# An antibody Fv against an AlpA family phage regulatory protein

A tryptophan on a helix rich in lysine and arginine marked the site on this target, an AlpA family phage regulatory protein from Burkholderiaceae. All structures and effects described here came from computation, not from experiment.

Target sequence: MLNAKKLGLEVFLRESQLLGERFVPFTKATLWRKVRDKSFPQPVKLSAGVTAWKLSDVQEWQRAQLAAAGAQ

Starting Fv: VH: QVQLQQPGAELVKPGASVKMSCKASGYTSDYVEFTWVKQRPGQGLEWIGDIMTFIDLINYNEKFKSKATLTVDTSSSTAYMQLRSLTSEDSAVYYCARYDILGDTPNTINLYWGQGTSVTVSS VL: DIVLTQSPVSLAVSLGQRATISCRASESLTRYGVQLMYWYQQKPGQAPKLLIYRASNLQSGIPARFSGSGSRTDFTLTIHPVEADDVATYYCQQSSSKSVTFGGGTKLEIK

Computed backbone of the complex, before any changes:
């Protein structure tokens, strides 16, 4: 449930949420290699020891994937 | 600034093993990848593998999978590579490099190289 | 593995002139708009030194006479004007897969 999104607020996903709730079909290894390679959005640091992805960045990446697949 | 210290030289006998270190000093980060590269005299650069300090992720060049073992000690900011069953083909300079995966700035990537360890295998 | 083919293998260039080094990849190096191509300089007895990251970005501390261009499979390193300090071997490198490969190197000499 994305109640914050309905209120116009940004949603932040930790690694466990990003992978475990299937926002992307990646293993942990694949995720971090893609972050290293800049082929997936870089996370933001919300505070010391708290690193998360903006849902808006993940969605933009998803749209770019779909556009590339359709443009074959 | 990050500095990487590698032992300068190792002289070893055929059939032996050698474990070399790559110690990072200065600035630290939680999201680091160490990469190892081989260069034989007069030859090009060859990727051996990489290891991340913050997850269980080790990638090997298939050519080196039976030759090299990569480990890290995060408490000392030190990466290690062990080469086993040494032959003359293993005589080379071995470089380590350290990349802070989340450390990029607009005009700089956070990538540093060690000076290399020269391994000589001779009987 | 992605094969990187550098050309030429060696070149000699007069001081003040342009040196051009090509690197061709066996597969596209583009990942979500990013060209995962890197250029290194290496002098004898020294570690590789990063010049250009992600095809066209000049690393901090590298002189502006170095530049990179290209996309997908065809990439170029340009040095203009060439100076004596540029005598070295140059390598391209890709990291657009779970493996890393280097080009075979290009040796630059002053003519």
């Amino acid at each position: 449930m994305l109640n914050a999104k309905k209120l116009g607020l940004e949603v932040f996903l930790r690694e466990s949420q990003l992978l475990g709730e299937r926002f992307v079909p990646f293993t942990k290894a694949t995720l971090w290699r893609k972050v290293r390679d800049k082929s997936f959005p870089q996370p933001v640091k919300l505070s010391a020891g708290v690193t998360a992805w903006k849902l808006s960045d993940v969605q933009e990446w998803q749209r770019a994937q779909l556009a590339a697949a359709g443009a074959q | 600034q990050v500095q990487l210290q590698q032992p300068g030289a190792e002289l070893v006998k055929p059939g032996a093993s050698v474990k070399m270190s790559c110690k990072a000093s200065g600035y630290t980060s939680d999201y680091v990848e160490f990469t190892w590269v081989k260069q034989r005299p007069g030859q090009g650069l060859e990727w051996i593998g990489d290891i991340m300090t913050f997850i269980d992720l080790i990638n090997y060049n298939e050519k080196f999978k039976s030759k090299a073992t990569l480990t890290v000690d995060t408490s000392s900011s030190t990466a290690y590579m062990q080469l086993r069953s040494l032959t003359s083909e293993d005589s080379a300079v071995y470089y380590c490099a350290r990349y802070d995966i989340l450390g990029d700035t607009p005009n700089t990537i956070n990538l540093y190289w060690g000076q290399g360890t020269s391994v000589t295998v001779s009987s | 593995d992605i094969v990187l083919t550098q050309s030429p293998v060696s070149l000699a260039v007069s001081l003040g002139q342009r040196a051009t080094i090509s690197c061709r990849a066996s597969e596209s190096l583009t990942r979500y708009g990013v060209q995962l191509m890197y250029w290194y300089q290496q002098k004898p007895g020294q570690a590789p030194k990063l010049l250009i990251y992600r095809a066209s970005n000049l690393q901090s501390g590298i002189p502006a006479r170095f530049s990179g261009s290209g996309s997908r499979t065809d990439f170029t390193l340009t040095i203009h004007p060439v100076e004596a300090d540029d005598v070295a071997t140059y390598y391209c490198q890709q990291s657009s897969s779970k493996s890393v490969t280097f080009g075979g190197g290009t040796k630059l000499e002053i003519k």

H: and L: denote the binder's heavy and light chains, numbered sequentially rather than by an antibody scheme. Residues without a prefix belong to the target. Each candidate was built on the best design so far, called the reference, and compared with it.

## The basic helix and its flanks

H:L57F/H:Y99F/L:L36I in the binder was expected to lower affinity for the target. In the starting design, H:L57 in CDR-H2 lay against A29, H:Y99 in CDR-H3 against R36, and L:L36 in CDR-L1 against D37. The candidate could not be placed reliably, so its contacts offered no explanation.

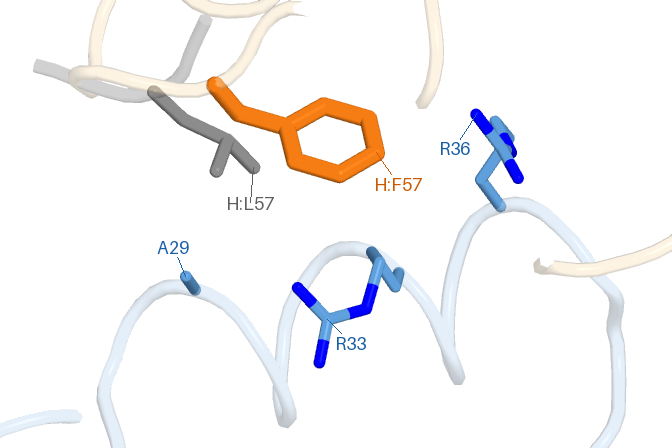
H:L57F near target A29, R33 and R36, with the old side chain in gray, the new one in orange and target residues in blue. Throughout, dashed lines are the polar contacts of just the one model drawn; a bond that most other predictions lack is treated as absent in the text.

Variant H:Y31H/H:L102E/L:S95D behaved as a severely compromised binder in the prediction. H:Y31 in CDR-H1 had hydrogen-bonded to T51, H:L102 in CDR-H3 had covered P43, and L:S95 in CDR-L3 had grazed R36 and D37. No dependable pose emerged. Carboxylates may have been unwelcome beside the nonpolar proline or the acidic D37, although no replacement was tested alone.

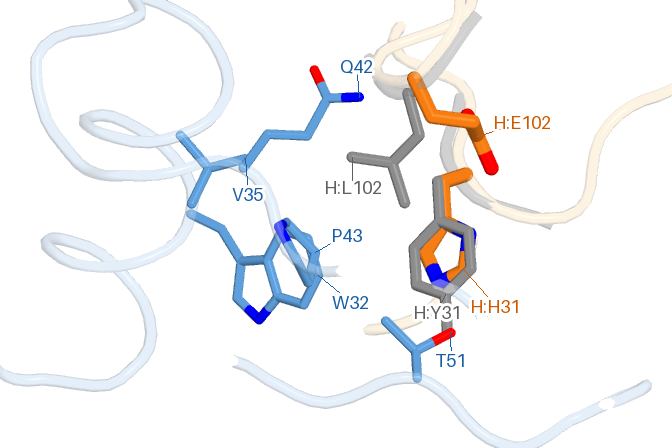
H:L102E and H:Y31H laid onto the earlier design's pose, with target W32, V35, Q42, P43 and T51.

## CDR-L1 and the patch around W61

H:N59R/L:Y32R/L:S97G was expected to improve binding, and it became the reference. L:Y32 had rested on W61. The arginine kept that contact and added hydrogen bonds to Q65 and the S39 backbone, which may have driven the gain. In CDR-H2, H:R59 packed on R33, which the asparagine had only brushed, despite the like charges of R33 and R36 nearby.

The pose shifted as well. L:G97 and L:K98 in CDR-L3 no longer made backbone hydrogen bonds to R33, while H:M52 reached R36 and H:Y99 hydrogen-bonded to K38.

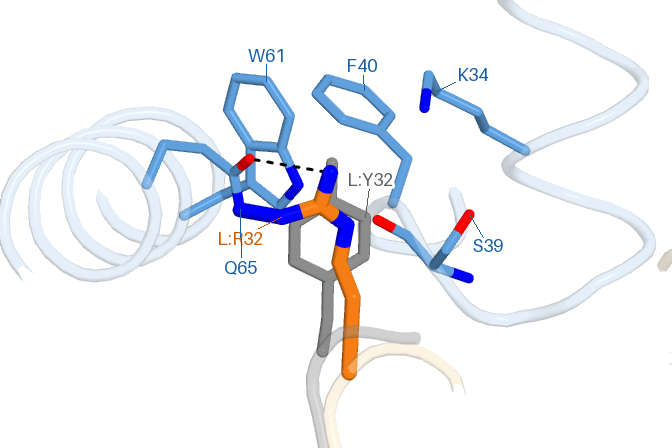
L:Y32R among target K34, S39, F40, W61 and Q65.

H:Y99H/L:R32E left the modelled hold on the target tighter, and both replacements were carried forward. L:E32 gave up the arginine's hydrogen bonds but formed a salt bridge with K34 and packed against K34, W61 and Q65. H:H99 lost the tyrosine's bond to K38 and only skimmed R36. Nearby, H:D104 met K38, L:V34 met S39, and a like-charge approach between L:R54 and K38 disappeared. Better charge pairing with this basic surface was a plausible cause.

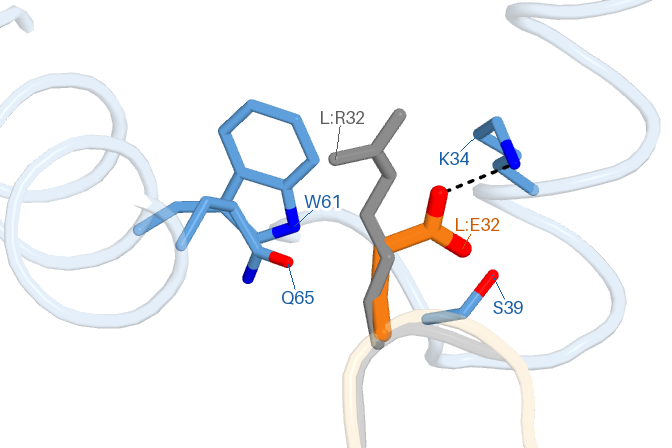
L:R32E with target K34, S39, W61 and Q65, the old binder laid onto the new pose.

## The heavy chain around W32

Judged against the reference, H:F54W/L:L29V/L:R31G conferred essentially no change in predicted binding and was not kept. The tryptophan in CDR-H2 lay on W32 as the phenylalanine had, although H:L102 lost its own contact with W32. In CDR-L1, position 29 stayed off the target and position 31 remained at the fringe of S39, so neither had much to lose.

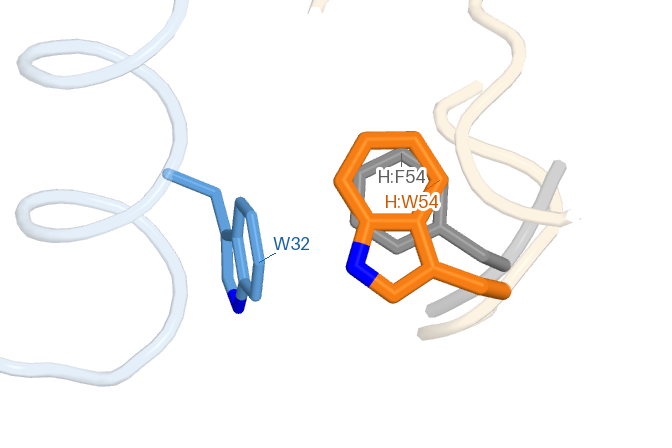
H:F54W beside target W32.

With H:M52F/H:H99E swapped in, the Fv ended up a much weaker binder by prediction. H:M52 in CDR-H2 had fitted among W32, R33 and R36, while H:H99 had lightly touched R36. The candidate had no trustworthy pose. A rigid ring may have fitted poorly where flexible methionine had sat, and adding an acid near R36 did not guarantee a gain.

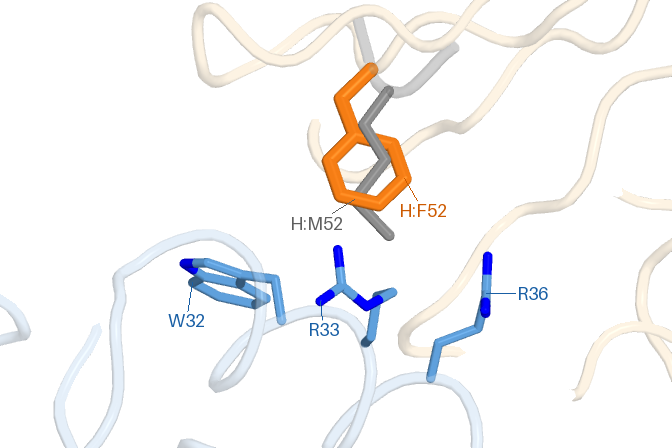
H:M52F among target W32, R33 and R36.

H:D50N/H:I55V in the binder was expected to lower affinity sharply. Both positions lay in CDR-H2, where H:D50 made only marginal contact with R36 in this reference and H:I55 packed against K28 and W32. Again the pose was uncertain. The replacements looked conservative, but one removed a negative charge facing the basic helix and the other shortened a packing side chain, and either could have mattered.

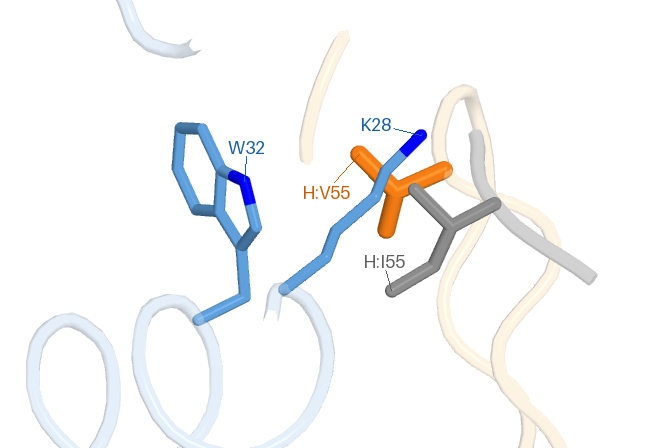
H:I55V beside target K28 and W32.

Variant H:F34Y/H:F54W behaved, in the model, as a binder about equivalent to the reference, which stayed in place. Position 34 in CDR-H1 had no stable contact with the target as either residue. H:W54 again lay on W32, and the larger ring brought no evident benefit.

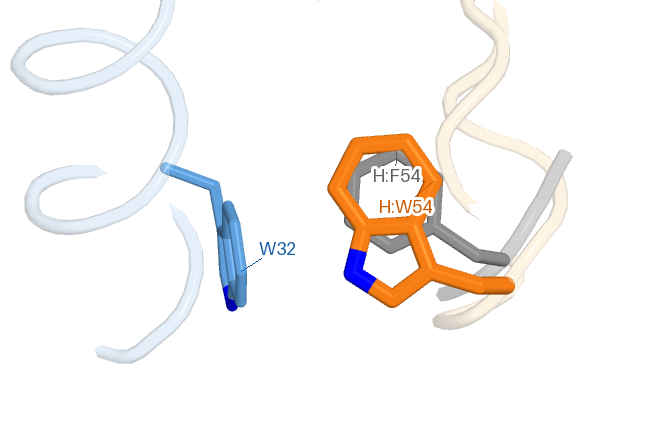
H:F54W against target W32.

## The rim from D37 to T51

H:Y31T/L:V34F was expected to weaken binding. H:T31 still touched W32 but lost the hydrogen bond to T51, presumably because its hydroxyl had a much shorter reach than tyrosine's. L:F34 in CDR-L1 sat on S39 as the valine had. H:H99 gained packing on R36 and L:E32 a backbone hydrogen bond with Q65, but these did not compensate.

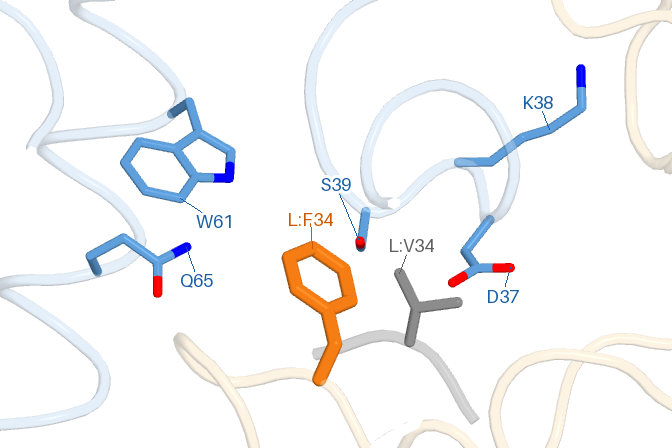
L:V34F near target D37, K38, S39, W61 and Q65.

H:I101L/L:S95H left the predicted hold looser than that of the reference. H:L101 in CDR-H3 kept the isoleucine's packing on R36 and added a backbone hydrogen bond with Q42. L:H95 hydrogen-bonded to D37, which the serine had scarcely reached. However, H:L102 came away from W32. That same loss had been tolerated earlier, so the contacts did not fully explain the result.

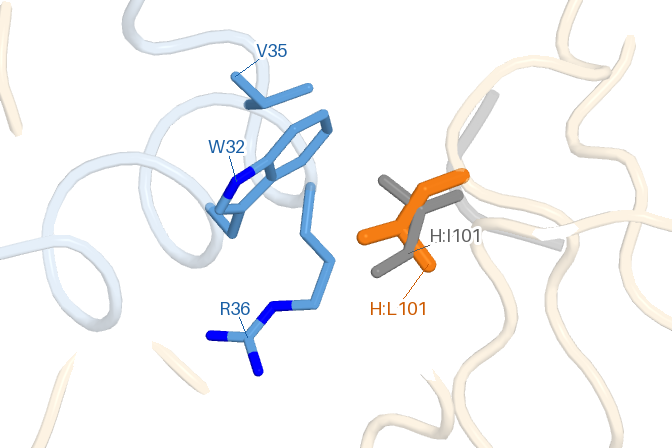
H:I101L near target W32, V35 and R36.

Judged against the reference, L:E32Y/L:S99P conferred greatly diminished binding in the prediction, with no reliable pose. Restoring tyrosine removed the charge that had paired with K34, at a position that also packed on W61 and Q65. L:S99 had made no lasting target contact, but proline could have distorted CDR-L3, so the loss could not be assigned to one replacement.

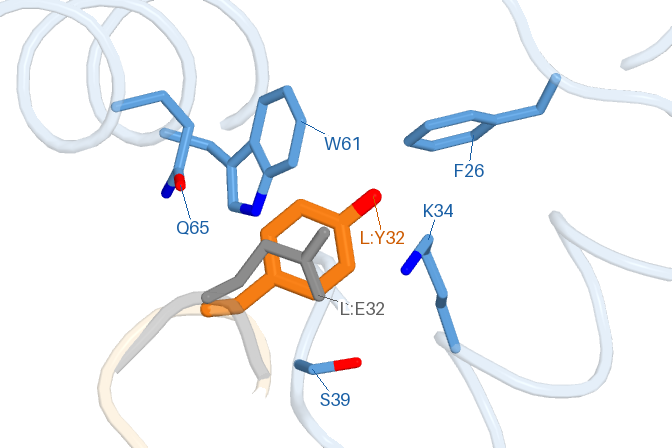
L:E32Y laid onto the earlier design's pose, with target F26, K34, S39, W61 and Q65.

## CDR-H2 along A29, W32 and R33

With H:L57D/L:S95V swapped in, the Fv ended up a stronger predicted binder and became the reference. H:D57 retained the leucine's packing on A29 and added a salt bridge with R33, the likeliest source of the gain. L:V95 only grazed R36 and D37. H:I55 also reached A29, while the like-charge approach of L:R54 to K38 returned.

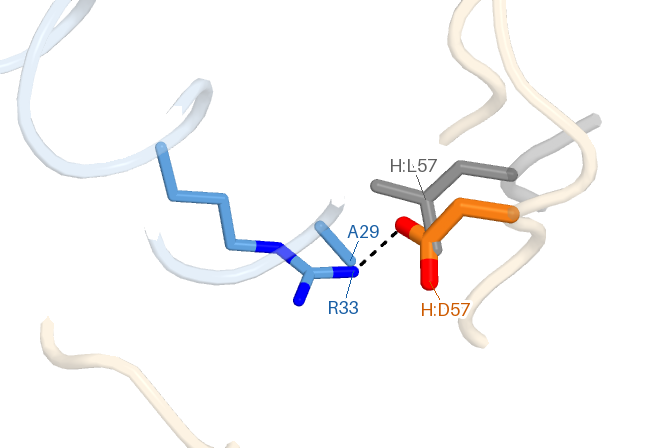
H:L57D beside target A29 and R33.

H:M52L/H:H99Y/L:R31Y in the binder was expected to lower affinity. H:M52 had spanned W32 and R33, whereas the branched leucine reached only R33. H:Y99 packed on R36 as the histidine now did, and L:Y31 stayed peripheral to S39. L:V34 moved from S39 to K38, and L:E32 lost its packing on Q65. Together with the earlier phenylalanine candidate, this suggested that methionine's long, unbranched chain suited position 52.

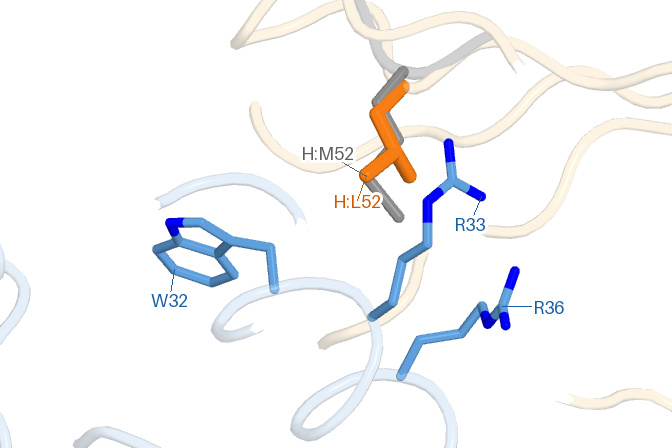
H:M52L among target W32, R33 and R36.

Variant H:F54W/L:K98T behaved as an improved binder in the model and was carried forward. H:W54 lay on W32 as the phenylalanine had, and neither residue at L:98 held a steady target contact, so the contacts left the gain unexplained. H:F54W had appeared in two neutral candidates, which hinted at a benefit from removing a positive charge near a basic target, although the background had also changed.

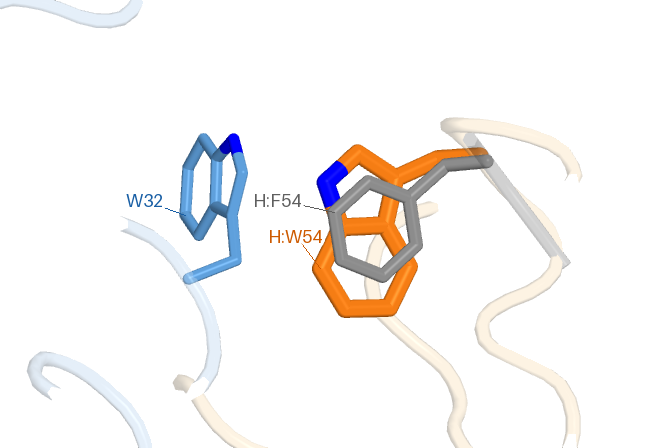
H:F54W next to target W32.

H:W54F/H:D57K was expected to weaken binding greatly. H:F54 still packed on W32, and H:I101 gained contact with V35, but H:K57 lost both the packing on A29 and the salt bridge with R33. Phenylalanine had served at position 54 in earlier references, so the charge reversal beside R33 was the more probable cause.

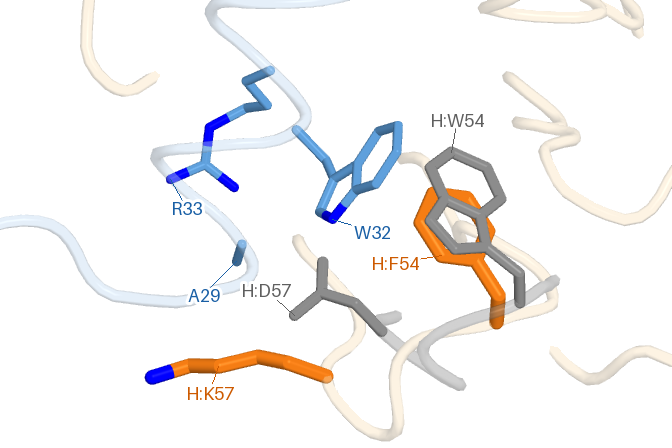
H:W54F and H:D57K with target A29, W32 and R33.

## The whole interface

The best design overall was the reference established by H:F54W/L:K98T. Relative to the start it carried H:F54W/H:L57D/H:N59R/H:Y99H/L:Y32E/L:S95V/L:S97G/L:K98T. It was predicted to bind far better, with a confidently modelled interface.

Final Fv: VH: QVQLQQPGAELVKPGASVKMSCKASGYTSDYVEFTWVKQRPGQGLEWIGDIMTWIDDIRYNEKFKSKATLTVDTSSSTAYMQLRSLTSEDSAVYYCARHDILGDTPNTINLYWGQGTSVTVSS VL: DIVLTQSPVSLAVSLGQRATISCRASESLTREGVQLMYWYQQKPGQAPKLLIYRASNLQSGIPARFSGSGSRTDFTLTIHPVEADDVATYYCQQVSGTSVTFGGGTKLEIK

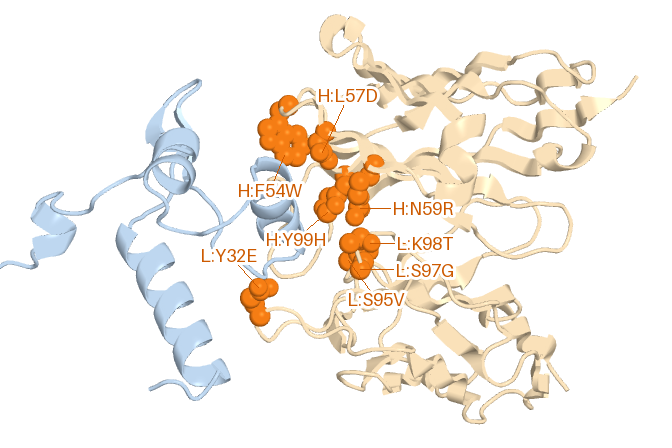
The final complex, with the target in pale blue, the binder in pale orange and side chains that differ from the start as orange spheres.

The predictions favored a nonpolar and aromatic cluster around W32, made of H:Y31, H:M52, H:W54 (or phenylalanine), H:I55, H:I101 and H:L102. H:Y31 also supplied a hydroxyl to T51, and H:L102 covered P43. Around that cluster they favored well-placed acids: H:D50 and H:D57 for R33, H:E33 for R36, H:D104 for K38, and L:E32 for K34, beside W61. Charge was not the whole story, since H:R59 and L:R54 were tolerated near basic residues, and candidates with acids at H:99, H:102 or L:95 fared badly.

Because replacements always came in groups, the cautions remained inferences. The predictions argued against lysine at H:57, removing the acids at H:50 or L:32, replacing H:M52, and shortening H:Y31 or H:I55. They also gave no support to adding hydrogen bonds at the rim at the expense of packing around W32.